User: The target is a HEPN domain-containing protein from Ignatzschineria, and the binder is a nanobody. Both chains are numbered sequentially from their first residue as shown.
Target sequence: MSVSSADFLDLARRNLISSPREIECRNTISLAYYASYHAIKPHLSKNAPNTHSALIDYLCDENIHQDEKMKSSDLRALGLLLETMKKNRVYADYFLKKNIKERDARKSIISAEAFKAVLDELVEGRDDRSVDDQ
Starting nanobody: QVQLVESGGGLVQPGGSLRLSCAASGFTSSIHLSYWVRQAPGKGPEWLSHMFSSGSSAKYTDSVKGRFTISRDNAKNTLYLQMNSLKPDDTAVYYCVALARRNPANLYWGQGTQVTVSS

Predicted structure:
Amino acid sequence: MSVSSADFLDLARRNLISSPREIECRNTISLAYYASYHAIKPHLSKNAPNTHSALIDYLCDENIHQDEKMKSSDLRALGLLLETMKKNRVYADYFLKKNIKERDARKSIISAEAFKAVLDELVEGRDDRSVDDQ
Amino acid sequence: QVQLVESGGGLVQPGGSLRLSCAASGFTSSIHLSYWVRQAPGKGPEWLSHMFSSGSSAKYTDSVKGRFTISRDNAKNTLYLQMNSLKPDDTAVYYCVALARRNPANLYWGQGTQVTVSS
Repeated sequence: MSVSSADFLDLARRNLISSPREIECRNTISLAYYASYHAIKPHLSKNAPNTHSALIDYLCDENIHQDEKMKSSDLRALGLLLETMKKNRVYADYFLKKNIKERDARKSIISAEAFKAVLDELVEGRDDRSVDDQ
Repeated sequence: QVQLVESGGGLVQPGGSLRLSCAASGFTSSIHLSYWVRQAPGKGPEWLSHMFSSGSSAKYTDSVKGRFTISRDNAKNTLYLQMNSLKPDDTAVYYCVALARRNPANLYWGQGTQVTVSS
């Protein structure tokens, strides 16, 4: 494997080590989003969509998680978190007139760390109980 | 108006305990995920712990595991962080963060409460 989801987050953190310029802050927000996106995809069933917006819609709709082994309400929470991160990524990548601050980039790192922690708990928990029991 | 207000911070000696509260108001829908973050002087912010709206599970960063406990009271719409065995390195501003459903979803941050651990 050439890169992992963790590599995206590691680069995002490195961008902020020493007096980042706005472009590093924007890149950090984008990397934090992609770290989270790539972290969850391997854990989902093959019925899960492959595109960003469709995946988020899938995660957020508890009624269509029939083939997932993780609790639907918790997958929805991850989908909602990913949606907030995607919105921030869109601003960072496309809205050049917006003022993006170091604080915004650091909040995105925190969101990615929360996403990973929540995801890891769900992955660990599925071996101990049926996801279908919700 | 949606608002998160932290309270319960203060000055405490090493080994002491504090209980932080985060009162949520103005939310018309359920909070799906809540977590605590701290920012120490001269450092970047650090995620500490999270809790799902169900209250069934919680996870902690290694530096606080075993010493801090996250909990919530759904009737009061309040998130708590019980902090035991406090160390000087725990000195920071503590923020609560809540994920709530809107279209699109939003993350809400409180204004923070100062915790100072000093002998």
All structures and outcomes discussed here are computed by a structure prediction model, and no experiment has tested them.
The first mutant combines Tyr35Trp in CDR1 with Leu99Met and Arg101Trp in CDR3. Tyr35 sits against the target's Ala114, Leu99 against its Ala77, Leu80 and Leu81, and Arg101 lies near its like-charged Arg76. What happens to predicted binding?

Advisor: Predicted binding decreases, by a large margin, so the starting design remains the current lead. The model finds no reliable placement for this mutant, so there are no new contacts to interpret. Two tryptophans add considerable bulk, which may be hard to fit, but the three mutations can't be separated.

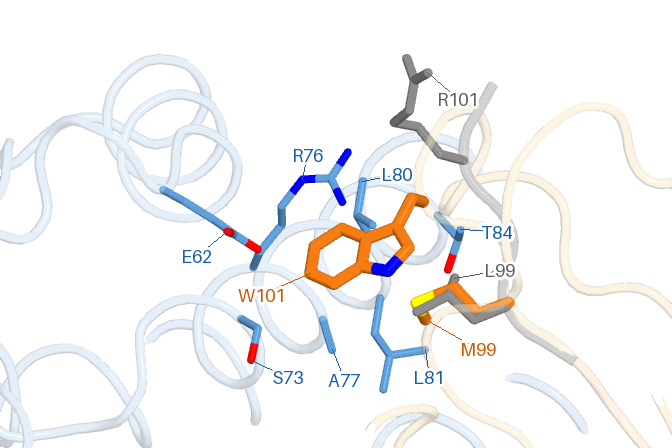
Close-up of Arg101Trp and Leu99Met, with old side chains gray, new ones orange and target residues blue, including Arg76, Ala77, Leu80 and Leu81. In every panel, a dashed line is a polar contact in that particular model; only those that persist from model to model count as bonds in the text.

User: Next is His50Tyr in CDR2 with Leu99Met and Pro104His in CDR3. His50 rests on the target's Ala117 and Val118 and hydrogen-bonds to its Glu121. Leu99 covers Ala77, Leu80 and Leu81, while Pro104 only grazes Glu83 and Lys87. Had the designers chosen these, would the binder be predicted to hold the target more firmly?

Advisor: No, far less firmly, according to the prediction; the lead is unchanged. Tyr50 gives up Glu121 and Ala117, keeps Val118 and hydrogen-bonds to the target's Asp74 instead. Met99 still meets Leu80 and Leu81 but not Ala77, and His104 finds nothing steady. Nearby, Leu33 loses Val118 and Leu107 loses Leu81. The likely problem is this combined loss of contact, which can't be pinned on one mutation.

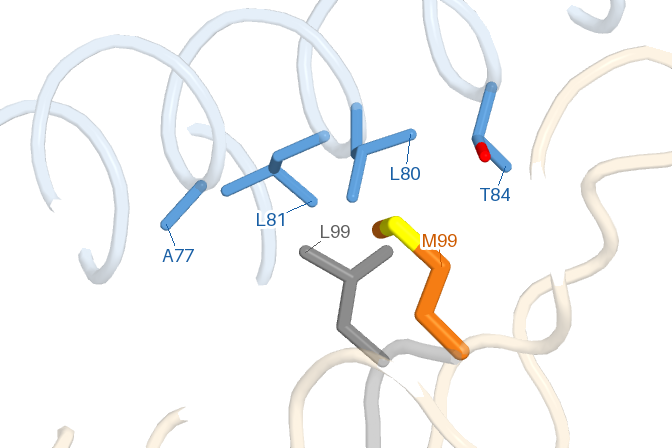
Close-up of Leu99Met beside the target's Ala77, Leu80, Leu81 and Thr84.

User: Now Leu33Phe in CDR1 with Pro104Ile in CDR3. Leu33 sits on the target's Val118, and Pro104 has only that slight contact with Glu83 and Lys87. Is the pair a predicted upgrade over the current lead?

Advisor: No, it's a predicted downgrade, and the lead stands. Phe33 keeps Val118 and even adds Leu81, while Ile104 merely brushes Lys87. Leu107 loses its contact with Thr84. The contacts don't really explain the result; the larger Phe33 ring may crowd its surroundings, but that is a guess.

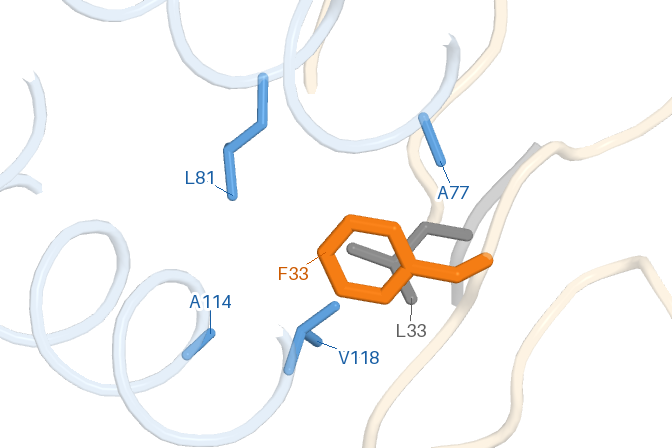
Close-up of Leu33Phe with the target's Ala77, Leu81, Ala114 and Val118.

User: Take Tyr35Gln alone, then. Tyr35 is the CDR1 residue that lies against the target's Ala114. What is its expected binding outcome relative to the current lead?

Advisor: Likely impaired, so Tyr35 stays. Gln35 still reaches Ala114, but the whole predicted pose shifts. His32 loses its hydrogen bond to the target's Arg76 and its packing against Leu80, and Trp47 loses Ala114. New contacts from Leu33 to Ala114, Phe52 to Glu121 and Leu107 to Ser111 don't make up for it. Glutamine is polar and lacks tyrosine's aromatic ring, which probably suits this spot less well.

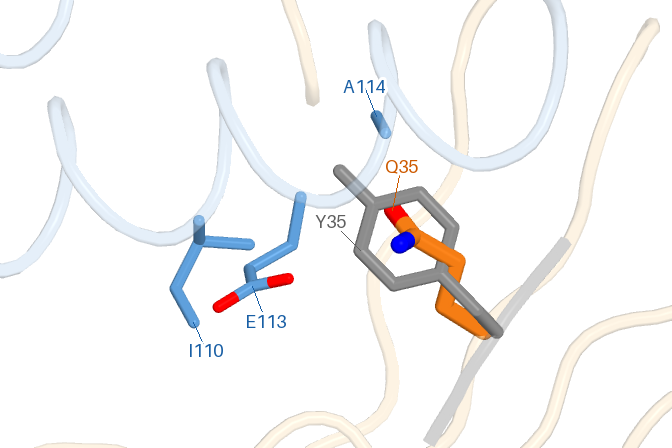
Close-up of Tyr35Gln near the target's Ile110, Glu113 and Ala114, with the old binder laid onto the new pose.

User: What does Ala58Ser do to the binder's predicted affinity? Ala58, in CDR2, only just meets the target's Glu121.

Advisor: It raises it, so Ser58 is carried forward in a new current lead. The backbone at residue 58 now hydrogen-bonds to Glu121, while Leu107 loses Thr84. Serine's small, polar side chain plausibly suits a place beside an acid, although the new bond comes from the backbone, not from that side chain.

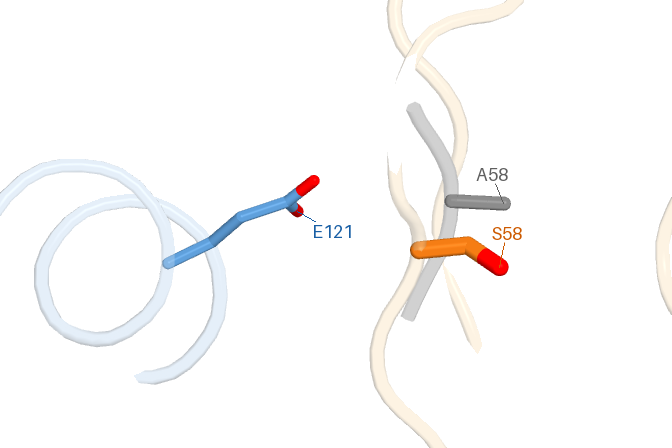
Close-up of Ala58Ser beside the target's Glu121.

User: Building on that, I'm planning Leu33Phe in CDR1 with Phe52His and Ser58Glu in CDR2. Leu33 touches the target's Val118; Phe52 covers Asp74, Val118 and Leu122; Ser58 has its backbone bond to Glu121. What happens to predicted binding?

Advisor: It decreases sharply, and none of the three is kept. Phe33 meets Val118 and Glu121, but His52 has only slight contact with Asp74 and Glu121, and Glu58 has no steady partner. The pose shifts: His32 turns to Asp74 and loses Leu80, Gln39 gains Arg106, Trp47 loses Ala114, and His50 loses Val118. Placing a negative Glu58 near the target's negative Glu121 is probably unfavorable, though its share of the damage is unknown.

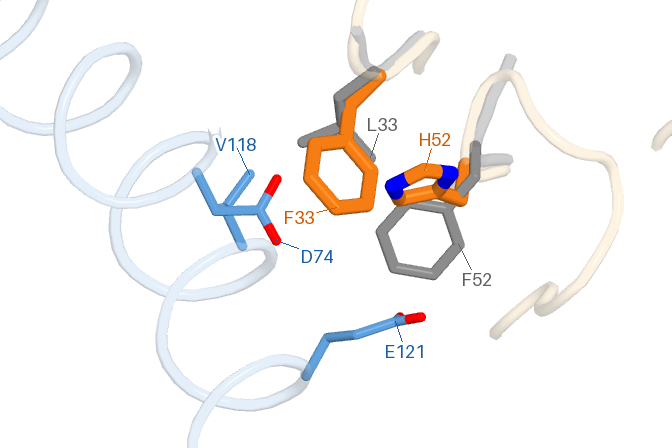
Close-up of Phe52His and Leu33Phe near the target's Asp74, Val118 and Glu121, with the old binder laid onto the new pose.

User: What about Ala105Gly by itself? In CDR3, Ala105 sits against the target's Leu80, and its backbone hydrogen-bonds to Glu83. Would the predicted grip be firmer?

Advisor: No, less firm, so Ala105 remains in the lead. Gly105 loses both contacts and just grazes Lys87, while His32 loses Ala77. Glycine has no side chain to offer, but whether these lost contacts cause the drop is uncertain.

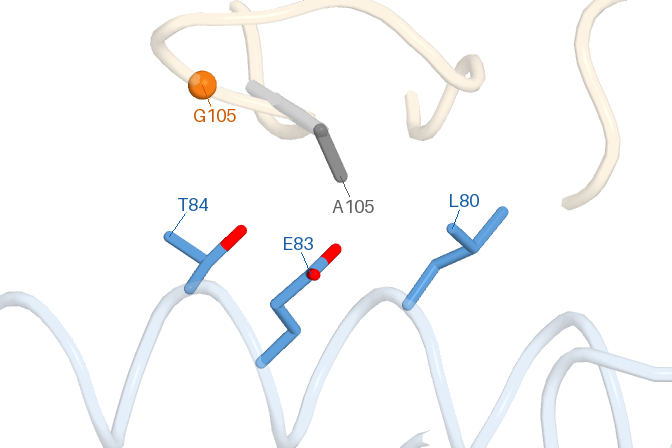
Close-up of Ala105Gly with the target's Leu80, Glu83 and Thr84.

User: Next come His32Asp in CDR1 and Ser56Arg in CDR2. His32 rests on the target's Ala77 and Leu80; Ser56 has no steady contact. Is this a predicted upgrade over the current lead?

Advisor: Yes, it's a predicted upgrade, and Asp32 and Arg56 both join the lead. Asp32 forms a salt bridge with the target's Arg76 and keeps Leu80. Arg56 forms salt bridges with Asp74 and Glu121, despite lying near the like-charged Lys71. Phe52 also gains Glu121, and Ser58's side chain now hydrogen-bonds there, while Ser57 loses its bond to the same residue. Matching opposite charges is the likely benefit, but the two mutations aren't tested apart.

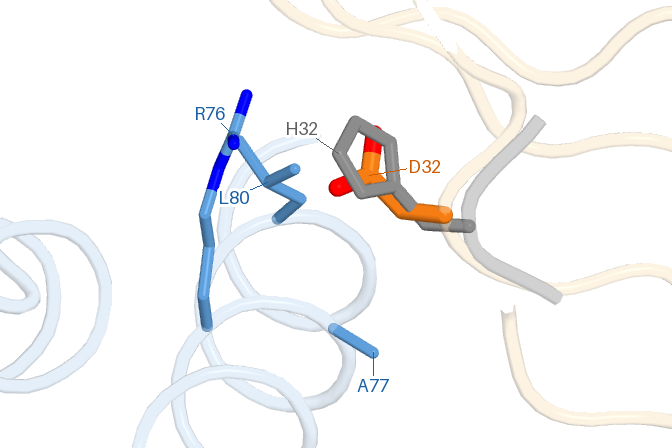
Close-up of His32Asp near the target's Arg76, Ala77 and Leu80.

User: Returning to position 105, try Ala105Ile. Ala105 still has its Leu80 packing and its backbone bond to Glu83. What is the expected outcome relative to the current lead?

Advisor: Likely comparable, so the lead keeps Ala105. Ile105 loses both contacts and finds no steady replacement, yet the prediction hardly moves. That suggests neither contact is essential in this lead, and it leaves the earlier glycine result harder to explain by contacts alone.

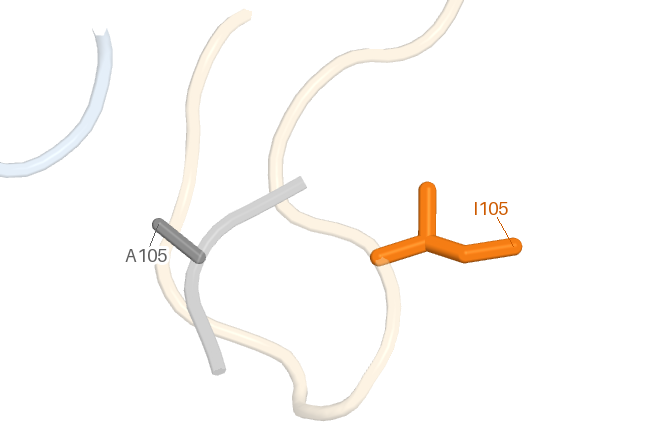
Close-up of Ala105Ile, with the old binder laid onto the new pose and no target residue close enough to be drawn.

User: What do Leu33Pro in CDR1 and Arg56Ser in CDR2 do to predicted affinity together? Leu33 sits on the target's Val118, and Arg56 has its salt bridges to Asp74 and Glu121, with Lys71 nearby.

Advisor: They lower it greatly, and the lead keeps Leu33 and Arg56. Pro33 has only marginal contact with Val118, and Ser56, being uncharged, can't replace either salt bridge. The pose also shifts: Asp32 loses Leu80, Pro45 loses Arg106 and Phe52 loses Leu122, while Leu107 gains Ser111. The pair doesn't show which mutation does more harm.

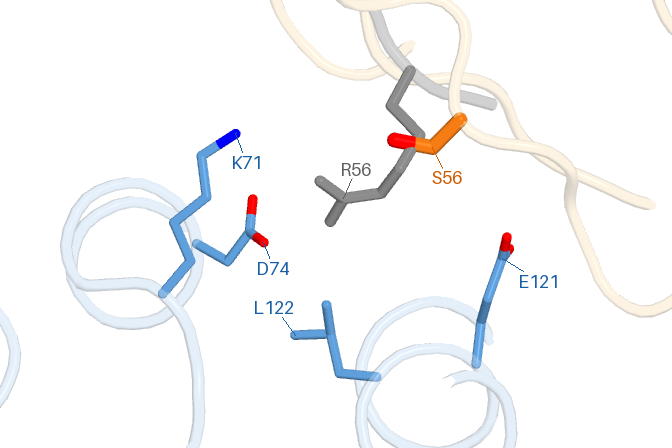
Close-up of Arg56Ser with the target's Lys71, Asp74, Glu121 and Leu122.

User: Now Tyr35Asp in CDR1 with Ser57Thr in CDR2. Tyr35 lies on the target's Ala114, and Ser57 makes slight contact with Glu121. What happens to predicted binding?

Advisor: It decreases, again by a large margin, so neither is adopted. The model gives no trustworthy placement, which leaves no new contacts to read. A charged aspartate is probably a poor substitute for an aromatic ring against an alanine, though Ser57Thr came along too.

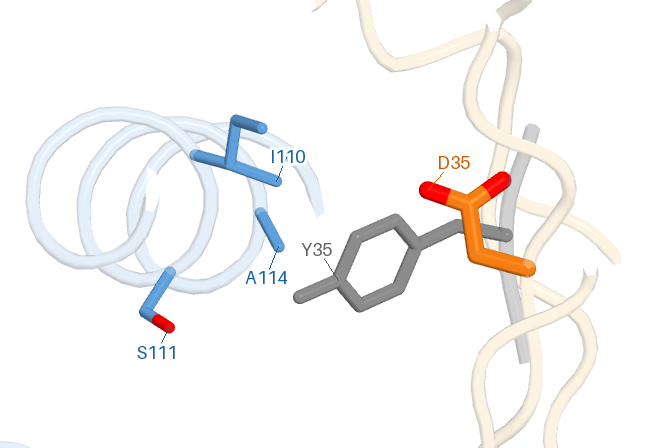
Close-up of Tyr35Asp near the target's Ile110, Ser111 and Ala114.

User: Consider Phe52Lys in CDR2 with Ala105Tyr and Leu107Trp in CDR3. Phe52 covers the target's Asp74, Val118, Glu121 and Leu122; Ala105 has Leu80 and its backbone bond to Glu83; Leu107 sits on Leu81. Would the predicted hold be firmer?

Advisor: No, far less firm, and the lead is unchanged. Once more there is no dependable pose to examine. Lysine gives up a greasy ring beside Val118 and Leu122, while the other two mutations add bulk. Any of these could contribute, and the trio can't say which.

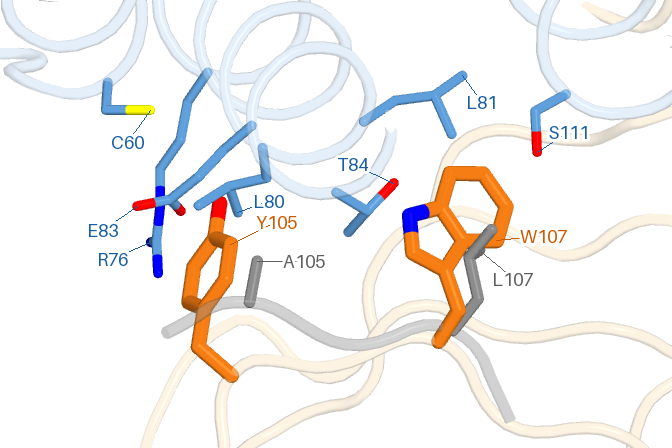
Close-up of Ala105Tyr and Leu107Trp laid onto the earlier design's pose, with target residues including Leu80, Leu81, Glu83 and Thr84.

User: Is Tyr35Met, Arg56Tyr and Arg101Phe a predicted upgrade? Tyr35 meets the target's Ala114. Arg56 has salt bridges to Asp74 and Glu121 near Lys71. Arg101, in CDR3, rests on Leu80 close to the like-charged Arg76.

Advisor: No, it's a predicted downgrade, and all three old residues stay. Met35 still reaches Ala114 and Phe101 still covers Leu80, but Tyr56 finds no steady contact. Phe52 gains Ala77, while Lys59 loses its packing against Glu121. Removing the like charge at position 101 doesn't rescue the mutant. Tyrosine can't form the salt bridges Arg56 made, a possible but unisolated cause.

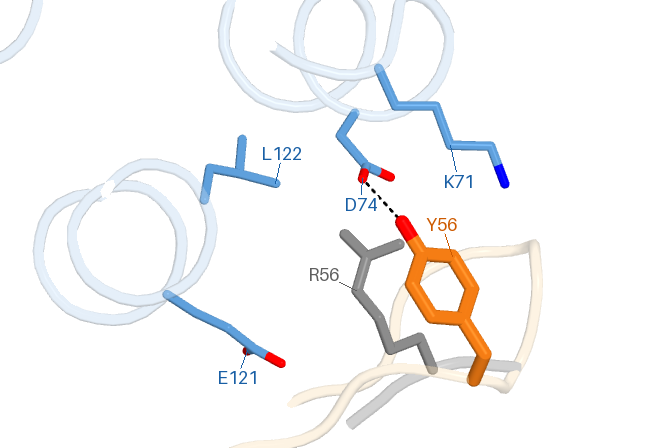
Close-up of Arg56Tyr with the target's Lys71, Asp74, Glu121 and Leu122.

User: Next, Phe52Leu in CDR2 with Ala100Ser and Ala105Gly in CDR3. Phe52 covers the target's Asp74, Val118, Glu121 and Leu122; Ala100 touches nothing steadily; Ala105 has Leu80 and the backbone bond to Glu83. What is the expected outcome relative to the current lead?

Advisor: Likely improved, so Leu52, Ser100 and Gly105 all enter the new lead. Leu52 keeps Asp74 and Val118, while Ser100 and Gly105 have no steady contact. Ser54 now packs against Lys71 and hydrogen-bonds to Asp74. Arg56 gives up its salt bridge to Glu121 but still rests on that residue, and Leu107 loses Leu81. The smaller Leu52 may leave more room nearby, but the trio shares the credit. Ala105Gly looked unfavorable alone in an earlier lead, so its own effect here is unclear.

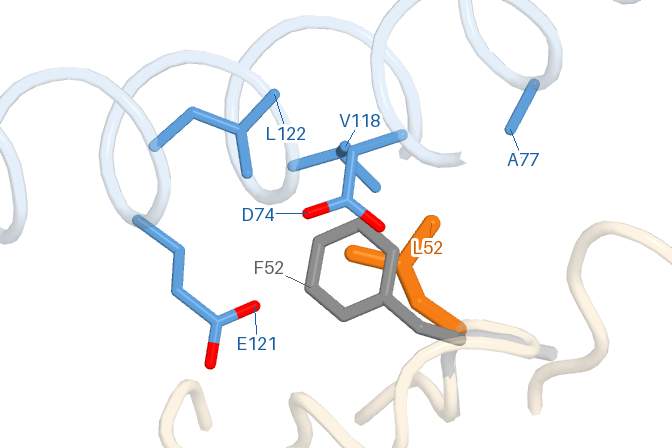
Close-up of Phe52Leu with the target's Asp74, Ala77, Val118, Glu121 and Leu122.

User: What would Ser58Leu and Lys59Ile in CDR2, with Asn106Gly in CDR3, do to predicted affinity? Ser58 bonds to the target's Glu121 through both backbone and side chain. Lys59 packs along Ala117, Asp120 and Glu121 and forms a salt bridge with Glu124. Asn106 rests on Leu80, hydrogen-bonds to its backbone, and also bonds to Glu83 and Thr84.

Advisor: They lower it, and the lead keeps all three original residues. Leu58 retains only the backbone bond. Ile59 keeps its packing but, without a charge, loses the salt bridge. Gly106 is left with a slight touch on Thr84. Leu52 loses Asp74 and Ser54 loses both its contacts, though Leu107 regains Leu81. Swapping polar and charged groups for greasy or missing ones probably hurts here, but the shares are unknown.

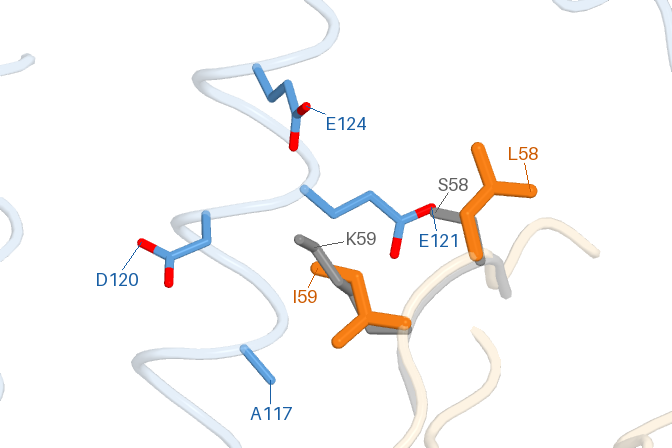
Close-up of Lys59Ile and Ser58Leu near the target's Ala117, Asp120, Glu121 and Glu124.

User: I'm planning Asp32Pro in CDR1, Arg56Ser in CDR2 and Asn103Glu in CDR3. Asp32 has its salt bridge to the target's Arg76 and packs on Arg76, Ala77 and Leu80. Arg56 has a salt bridge to Asp74 and rests on Glu121 and Leu122. Asn103 has no steady contact. What happens to predicted binding?

Advisor: It stays put, and the lead is retained. Pro32 still covers Ala77 and Leu80, Ser56 only skims Glu121, and Glu103 remains without a partner. Asn106 loses its Leu80 contacts and its bond to Glu83, while Arg101 gains Arg76, Pro104 gains Glu83 and Leu107 gains Leu81. Two salt bridges vanish at no clear predicted cost, so neither looks indispensable; the new contacts may compensate.

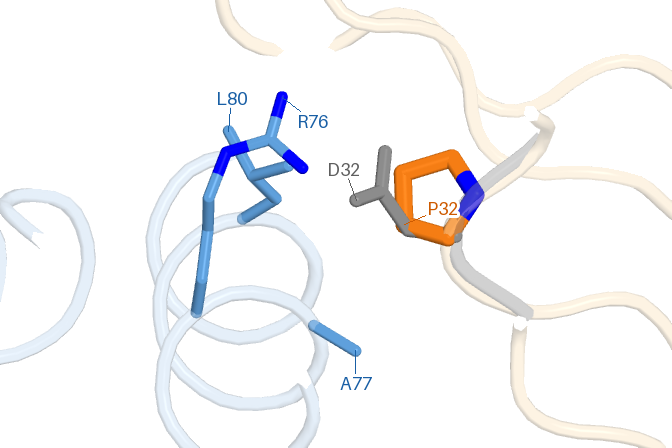
Close-up of Asp32Pro with the target's Arg76, Ala77 and Leu80.

User: And Asp32Glu in CDR1 with Ser54Trp and Ser58Arg in CDR2? Asp32 has the same Arg76, Ala77 and Leu80 contacts. Ser54 packs on the target's Lys71 and hydrogen-bonds to Asp74; Ser58 has its two kinds of bond to Glu121. Would this be predicted to hold more firmly?

Advisor: No, less firmly, so the lead stands. Glu32 preserves the salt bridge, Ala77 and Leu80. Trp54 only skirts Lys71 and Ser73, and Arg58 keeps just the backbone bond. Arg56 loses Glu121 and Leu122, Ser57 loses a backbone bond to Glu121, and Leu107 gains Leu81. Bulky Trp54 is a likely contributor, since it cannot replace the small serine's contacts, but it wasn't tested alone.

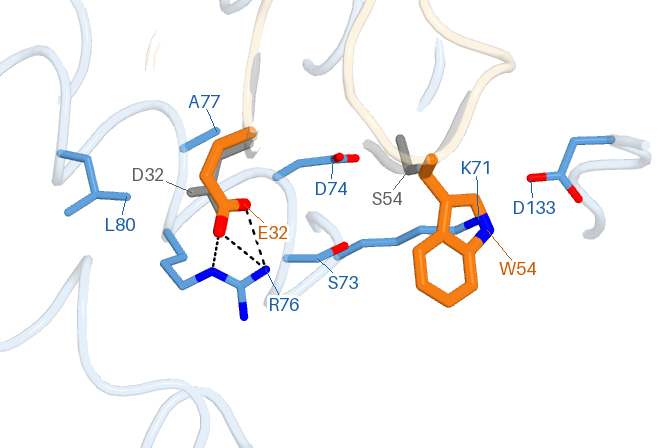
Close-up of Asp32Glu and Ser54Trp with target residues including Lys71, Ser73, Asp74, Arg76 and Leu80.

User: Which design is best overall, then?

Advisor: The lead that came from Phe52Leu, Ala100Ser and Ala105Gly. It also carries Ala58Ser, His32Asp and Ser56Arg, and it is predicted to bind far better than the starting nanobody.
Final nanobody: QVQLVESGGGLVQPGGSLRLSCAASGFTSSIDLSYWVRQAPGKGPEWLSHMLSSGRSSKYTDSVKGRFTISRDNAKNTLYLQMNSLKPDDTAVYYCVALSRRNPGNLYWGQGTQVTVSS

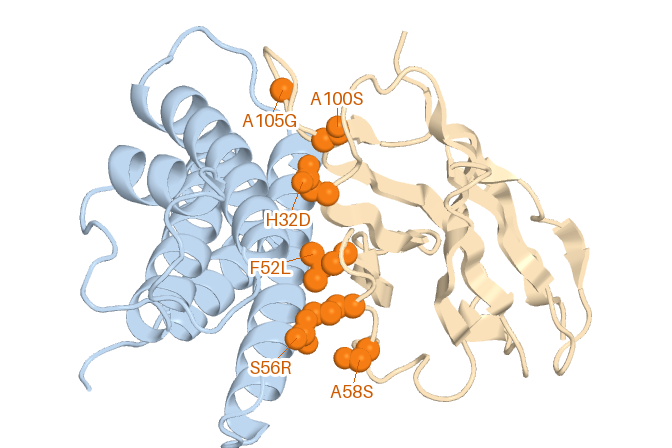
The whole final complex, with the target pale blue, the binder pale orange and the side chains that differ from the start shown as orange spheres.

User: So what does this target want from a binder?

Advisor: The predictions favor a greasy center with polar and charged groups around it. In the center, the binder's Leu33, Tyr35, Trp47, Leu52 and Leu99 cover the target's Ala77, Leu80, Leu81, Ala114, Ala117 and Val118. Tyr35 is the clearest position to keep: glutamine alone is predicted to weaken binding, and mutants carrying tryptophan, aspartate or methionine there also fare worse. Leu33 and Leu99 are best left alone too, though their replacements were only tried in company. At position 52, leucine belongs to a favorable trio, while histidine and lysine appear only in much weaker mutants.

Around the center, the target's acids, Asp74, Asp120, Glu121 and Glu124, favor small polar or positive partners. Ser58 has the best support, since it helps by itself; glutamate, leucine and arginine there all appear in losing combinations. Lys59 and Asn106 look worth keeping, and Ser54 fits where tryptophan does not seem to. Asp32 matches the target's Arg76 and Arg56 matches Asp74, and the two arrived in a favorable pair, yet a mutant lacking both is predicted to do about as well. They look helpful, not essential.

Position 105 gives no firm rule: isoleucine is neutral, and glycine is unfavorable alone but present in the best design. What the predictions advise against is polar or charged replacements for Tyr35, an acid facing Glu121, and bulky side chains where small ones already fit, with the last two resting on mutations tested only in combination.